User: The target is an RTX toxin-activating lysine-acyltransferase from Gammaproteobacteria: MDKLNSYSQMGICFELLAHSDTHKNYSCASYLDTEICPANWLSQLRIYFNDAKIPVAFVTWAEVSQETEKELIDDSRALYHQDWNAGDNLYFNDFVAPWGGVRDILKDLTSNIFTDREAFSLSRHSDGKVKKKHRWIGKAFIKKES

The starting design is a 90-residue minibinder: GERRPGVEIHRMLRSYYGRPVAQVFVFFFSPDDPDRVEDAYFFRVPAEEAERLSLDEIEARARELLAEETPLFQRSFARSGQWWLEEQRQ

This is the structural model for those sequences.
């Protein structure tokens, strides 16, 4: 595999954001600091390429504490740097897929990467307020007794 | 964590690709301030391999991988690592 220079990876992410209708109003500097940098140091960012090796999407995820999950939902806040790998709750944070394909990303996450895990994601209104929590189940997930 | 002169190592298990992996955090502290993270690196290895790795091997791998990273992300890693480590110590 050709290893991308980290500046090239950042450029790919910003190009994808620029084409995303739901992300076009985001501050690039803020997004880099709060969404790309923490995900990158933990290798919790995945870029998807088409057959012509052109980037088409990326996803970020975090492993958050129960307290962080509650704050994300109740306070409608974004992750802080320290939140990204601070607990056992798998959180699919952001999907940037300007030309669709979020379903294919979710399939990859649940069928190939997190096959024995449970995860959540949040849909939000345009003002960032949490609208709904969604639950995702890896294809080999076995529910633990309470 | 496991502390050595100027270095702290944390390991924890997670499941990736349907198998156990060790998530390894390595923190290098400033010689001028033993509480200030100068560099940080994170990597994953299969859990079985992690059980066989010595602390010297973990430190060396982190230094090699960190040296291949761009200056932007080296600075970012140190900043993110500082916040993570401070949170763990609370």
């Amino acid at each position: 595999m050709d290893k991308l220079n980290s500046y090239s990876q950042m450029g790919i992410c910003f190009e994808l954001l620029a084409h995303s209708d739901t992300h076009k109003n985001y501050s690039c500097a803020s997004y880099l600091d709060t969404e790309i940098c923490p995900a990158n140091w933990l290798s919790q960012l995945r870029i998807y390429f088409n057959d012509a090796k052109i980037p088409v999407a990326f996803v970020t995820w975090a492993e958050v504490s129960q307290e962080t999950e509650k704050e994300l939902i109740d306070d409608s806040r974004a992750l802080y740097h320290q939140d990204w790998n601070a607990g056992d709750n798998l959180y699919f944070n952001d999907f940037v897929a300007p030309w669709g394909g979020v379903r294919d990303i979710l399939k990859d996450l649940t069928s190939n990467i997190f096959t024995d895990r449970e995860a959540f994601s949040l849909s939000r209104h345009s003002d960032g307020k949490v609208k709904k929590k969604h639950r995702w189940i890896g294809k080999a997930f076995i529910k633990k007794e309470s | 964590g496991e502390r050595r002169p100027g270095v702290e190592i944390h390991r924890m298990l997670r499941s990736y690709y349907g198998r156990p992996v060790a998530q390894v955090f390595v923190f290098f502290f400033s010689p001028d301030d033993p509480d200030r993270v100068e560099d940080a690196y994170f990597f994953r290895v299969p859990a079985e391999e992690a059980e066989r790795l010595s602390l010297d091997e973990i430190e060396a791998r982190a230094r090699e991988l960190l040296a291949e990273e761009t200056p932007l992300f080296q600075r970012s890693f140190a900043r993110s690592g500082q916040w993570w480590l401070e949170e763990q110590r609370q």

Where do they meet?

Expert: The binder's third helix lies against target Ser6, Tyr7, Cys37, Trp41 and His81. Its second strand meets target Trp61, Glu63 and the loops around Asn85 and Asp116. Every structure and outcome here is computed rather than measured.

User: In the binder, what comes of Arg14 to Val, Phe42 to Gln, Glu68 to Val and Phe73 to Leu?

Expert: The variant is far less likely to bind, by the model, and has no reliable pose. Valine cannot form Arg14's salt bridges with target Glu63 and Asp88, a plausible cause, though two contacting phenylalanines also go.

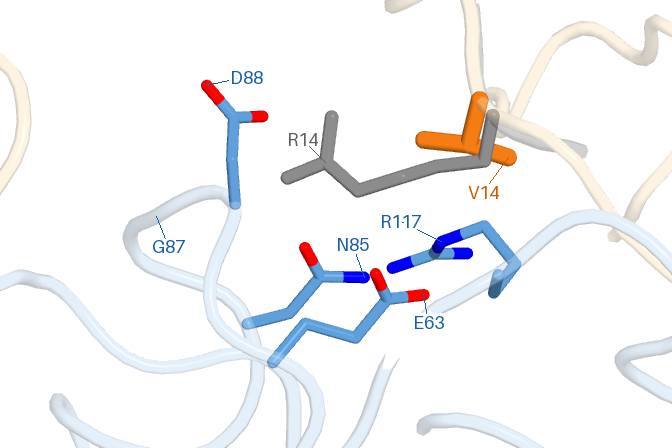
Arg14 to Val, overlaid on the earlier pose near target Glu63 and Asp88, with the old side chain gray, the new orange and target residues blue. Each close-up shows one of several predicted models, with close polar atoms joined by dashes; the discussion ignores those that don't recur across predictions.

User: And Arg14 to Ile, Glu68 to Asp, Leu72 to Gln and Glu87 to Met?

Expert: These are expected to hurt badly, leaving the placement uncertain. Again a hydrocarbon replaces a positive charge beside acidic target residues, and the Leu72 side chain that touches target Tyr7 turns polar.

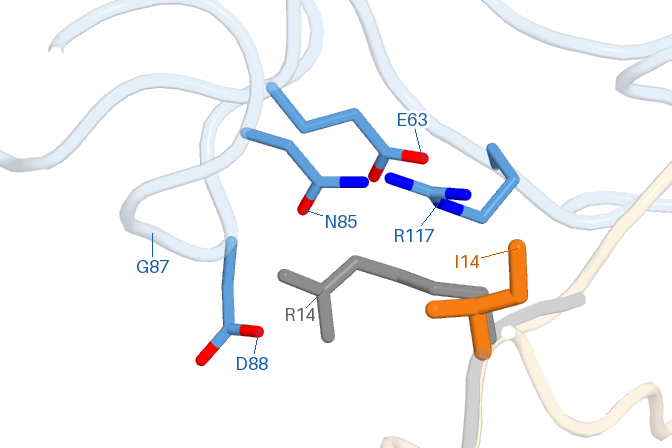
Arg14 to Ile, overlaid on the earlier pose near target Glu63 and Asp88.

User: What about Ser15 to Phe, Phe27 to Tyr, Trp83 to Tyr and Glu87 to Leu?

Expert: Predicted binding becomes much less likely, and no trustworthy pose emerges. Ser15 hydrogen-bonds to target Asp116; phenylalanine lacks the hydroxyl and may crowd that loop.

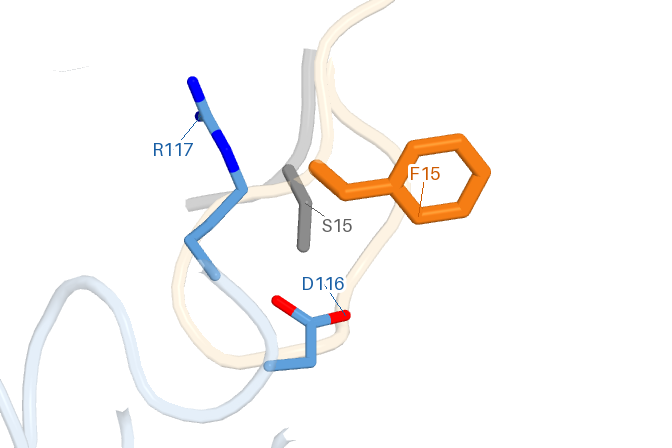
Ser15 to Phe, overlaid on the earlier pose near target Asp116 and Arg117.

User: Met12 to Arg, Ser80 to Tyr, Trp83 to Arg and Glu87 to Gln?

Expert: This set is expected to help, and the variant becomes the incumbent, the best design so far. Met12 only grazes the target, whereas Arg12 hydrogen-bonds to its Asn85 and Gly87. Tyr80 trades serine's hydrogen bond with target His81 for packing across Cys37, Trp41 and His81, while Arg83 now bonds to that histidine. Gln87 still touches target Gln82. Broader coverage may explain the gain, but no replacement earns credit alone.

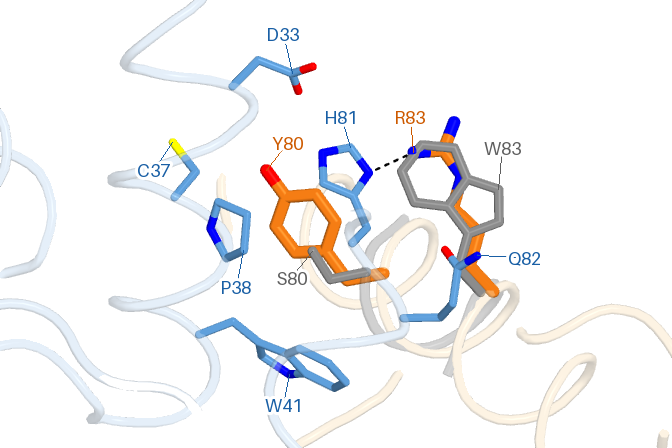
Ser80 to Tyr and Trp83 to Arg near target Cys37, Trp41 and His81.

User: From that incumbent, Tyr16 to Val and Phe73 to Ile?

Expert: By the model, binding is far less likely. Tyr16 hydrogen-bonds to target Trp61 and Glu63 and rests against Trp61, Ile113 and Phe114; valine merely brushes the last two. Ile73 keeps target Ser6 and Tyr7 but loses Met10. Both side chains seem too short.

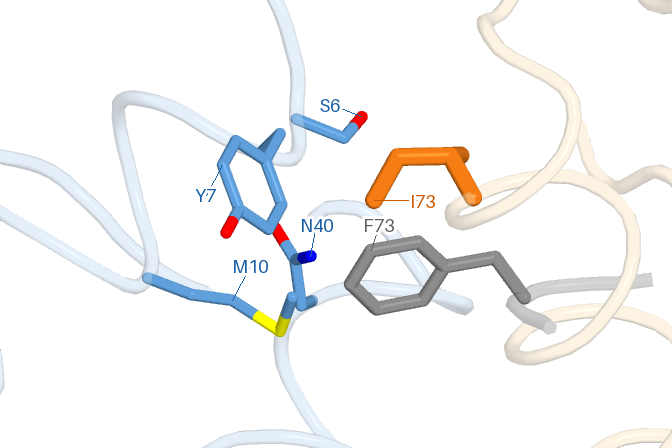
Phe73 to Ile near target Ser6, Tyr7 and Met10.

User: How do Gln23 to Glu and Thr70 to Asp fare?

Expert: They are expected to hurt. Glu23 keeps the hydrogen bond to target Asn85, while Asp70 still touches target Tyr7 but no longer bonds to it. Negative charge near target Glu63 may also be unwelcome.

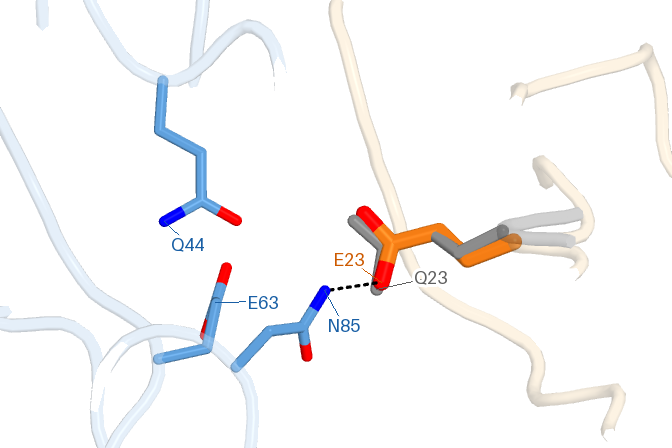
Gln23 to Glu near target Gln44, Glu63 and Asn85.

User: Tyr16 to Leu, Arg44 to Ser, Phe73 to Asp and Tyr80 to Trp?

Expert: The model makes this variant much less likely to bind. Leu16 retains only target Phe114, and Ser44 cannot reach the backbone of target Leu42 and Ser43 as arginine does. Asp73 and Trp80 gain hydrogen bonds but give up target Met10 and Cys37, respectively. The new bonds apparently cannot offset the losses.

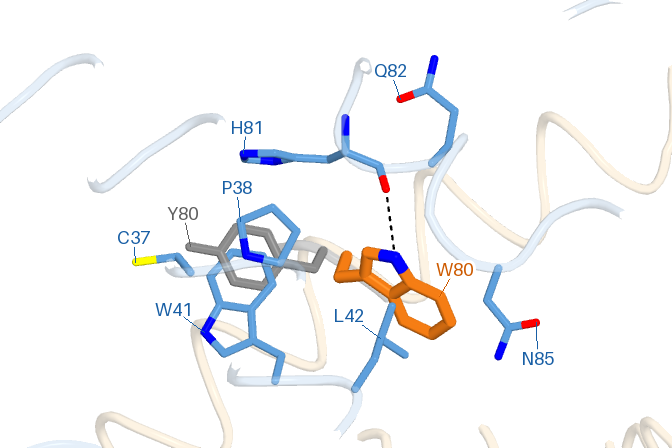
Tyr80 to Trp near target Cys37, Trp41, Leu42 and His81.

User: What of Arg12 to Thr, Ala40 to Leu, Phe73 to Met and Phe77 to Ile?

Expert: Together they are expected to hurt. Leu40 and Ile77 both touch target Trp41, but Thr12 loses arginine's hydrogen bonds, and flexible Met73 only skims the patch that phenylalanine covers. Those losses probably dominate.

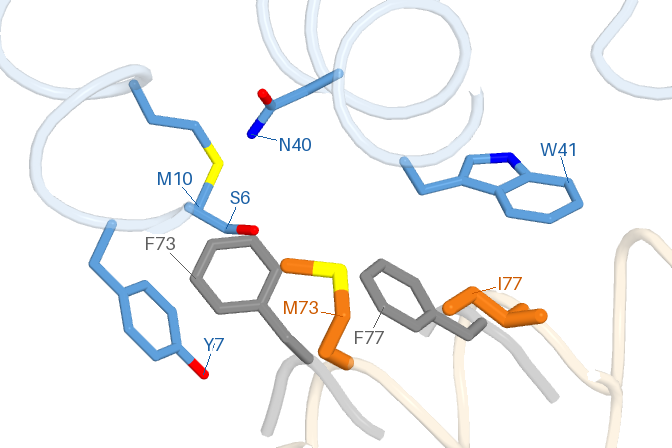
Phe73 to Met and Phe77 to Ile near target Tyr7, Met10 and Trp41.

User: Arg44 to Leu, Glu69 to Gln, Phe73 to Gln and Phe77 to His?

Expert: Binding is far less likely, by the model. Leu44 cannot bond to the target backbone, Gln69 drops the hydrogen bond to target Ser6, and Gln73 keeps only Tyr7. His77 still meets target Trp41, so the other changes look more suspect.

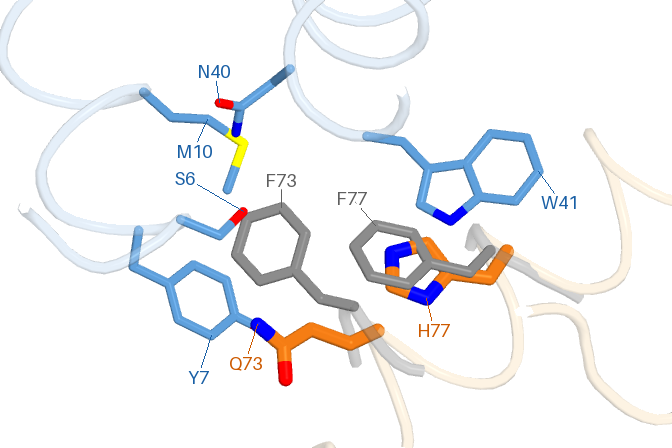
Phe73 to Gln and Phe77 to His near target Ser6, Tyr7 and Trp41.

User: And Tyr41 to Ala with Phe42 to Ala?

Expert: The pair is expected to help and carries forward into a new incumbent. Binder position 41 hardly touches the target either way. Position 42 shifts from target Leu42 to Trp41, and binder Ala40 now packs against Trp41 and makes a backbone hydrogen bond to it. Less bulk may let this strand settle closer, although binder Arg12 loses its bonds to target Asn85, and Arg14 its salt bridge to Glu63.

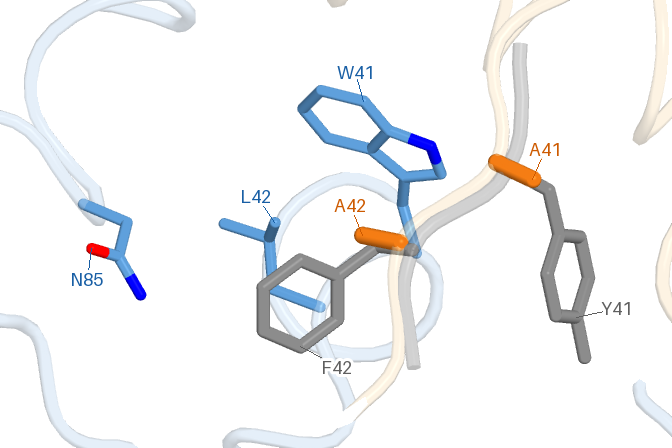
Phe42 to Ala and Tyr41 to Ala near target Trp41 and Leu42.

User: Next, Phe73 to Leu, Arg79 to Trp, Gly81 to Ser and Gln88 to Glu?

Expert: These are expected to hurt greatly. Trp79 forfeits the salt bridge with target Asp33, Leu73 loses target Cys37, and Glu88 stays peripheral. Ser81 presses on target Trp41 while binder Ala40 loses hold of it, perhaps through crowding.

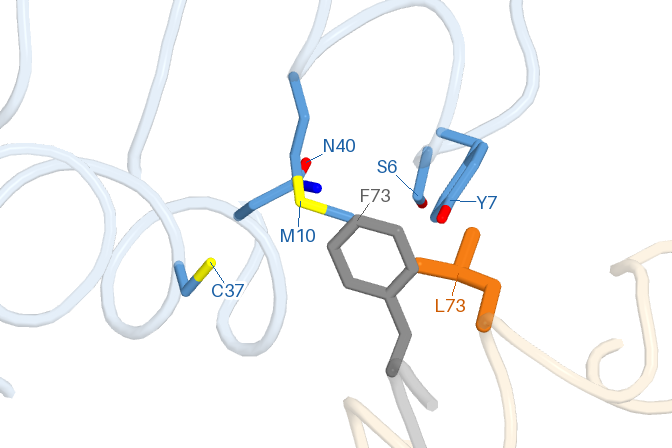
Phe73 to Leu near target Tyr7, Met10 and Cys37.

User: Tyr17 to Asp and Tyr80 to Phe?

Expert: The variant is less likely to bind, by the model. Asp17 keeps the backbone bond to target Ile113 but loses the ring's packing on Asn112 and Ile113. Phe80 packs like tyrosine, yet lacks the hydroxyl that bonds to target Asp33 in this incumbent. Either loss could matter.

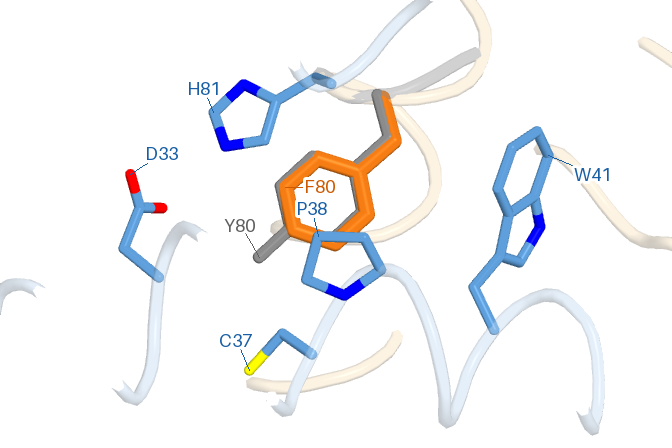
Tyr80 to Phe near target Asp33, Pro38 and Trp41.

User: Tyr17 to Asp again, with Ala42 to Phe, Tyr80 to Trp and Gln87 to Arg?

Expert: This combination is expected to hurt severely. Asp17 again sheds its packing, Phe42 turns from target Trp41 to Leu42, and Trp80 leaves target Asp33, Cys37 and Pro38. Arg87 gains a salt bridge with target Glu67, apparently too little compensation.

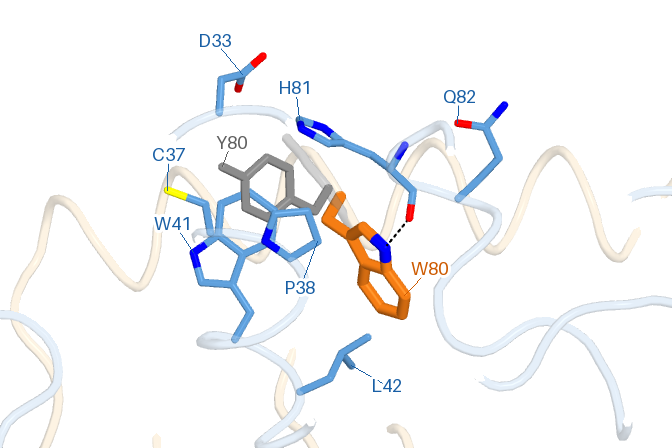
Tyr80 to Trp near target Asp33, Cys37, Trp41 and Leu42.

User: Ser15 to Thr, Arg44 to Lys, Thr70 to Asp and Gln87 to Arg?

Expert: The modelled chance of binding falls sharply, with no dependable pose to explain why. Threonine's branch might disturb the bonds to target Asp116 and Arg117, and lysine may not reproduce Arg44's grip on the target backbone.

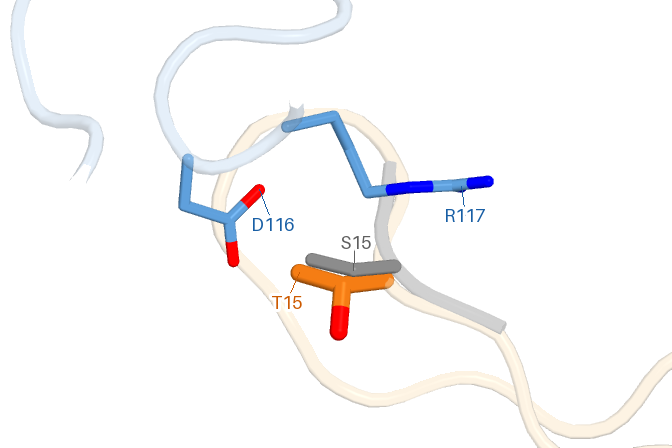
Ser15 to Thr near target Asp116 and Arg117.

User: Arg14 to Ile, Ala41 to Gln, Phe77 to Met and Arg79 to Lys?

Expert: By the model, this one is far less likely to bind. Gln41, Met77 and Lys79 keep their predecessors' contacts, but Ile14 loses the bonds to target Asn85, Gly87 and Asp88. That points to position 14, even though binder Arg12 takes up those partners.

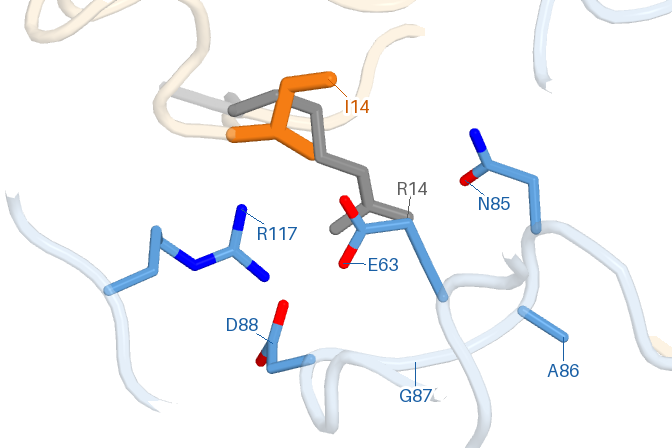
Arg14 to Ile near target Asn85, Gly87 and Asp88.

User: Gly18 to Ala, Gln23 to Ser, Phe73 to Trp and Arg83 to Val?

Expert: They are expected to hurt considerably, and the pose cannot be trusted. Tryptophan may overfill Phe73's place, and valine cannot make Arg83's hydrogen bond to target His81.

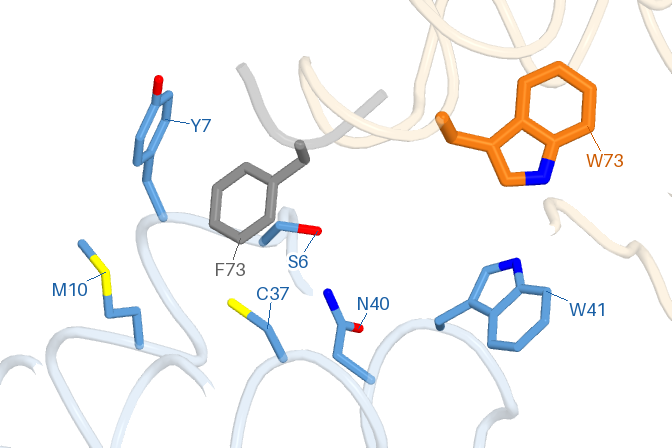
Phe73 to Trp, overlaid on the earlier pose near target Tyr7, Met10 and Cys37.

User: Which design is best overall?

Expert: The incumbent with Arg12, Ala41, Ala42, Tyr80, Arg83 and Gln87 is far more likely to bind than the start, by the model, and its interface is confidently predicted. Its sequence is: GERRPGVEIHRRLRSYYGRPVAQVFVFFFSPDDPDRVEDAAAFRVPAEEAERLSLDEIEARARELLAEETPLFQRSFARYGQRWLEQQRQ

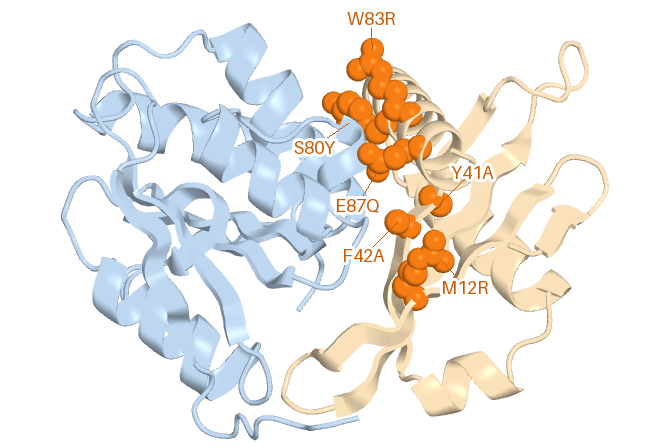
The final complex, with the target pale blue, the binder pale orange and side chains that differ from the start as orange spheres.

User: What does this target want from a binder?

Expert: Since replacements come in groups, individual preferences are inferences. On the second strand and adjoining loop, the predictions favor Arg14 against target Glu63 and Asp88, a small hydroxyl at 15 for target Asp116, and tyrosines at 16 and 17 against target Trp61 and Ile113.

Around target Trp41, they favor aromatic Phe25 and Phe77 and alanines at binder positions 40 to 42, with Arg44 reaching the target backbone. On the helix, they favor Phe73 over target Tyr7 and Met10, a positive charge at 79 for target Asp33, Tyr80 for both ring and hydroxyl, and Arg83 against target His81.

The predictions argue against hydrophobic residues at 14, larger ones at 15, aliphatic ones at 16, aspartate at 17 or 70, and tryptophan at 80. Every variant replacing Arg44 or Phe73 is also expected to hurt.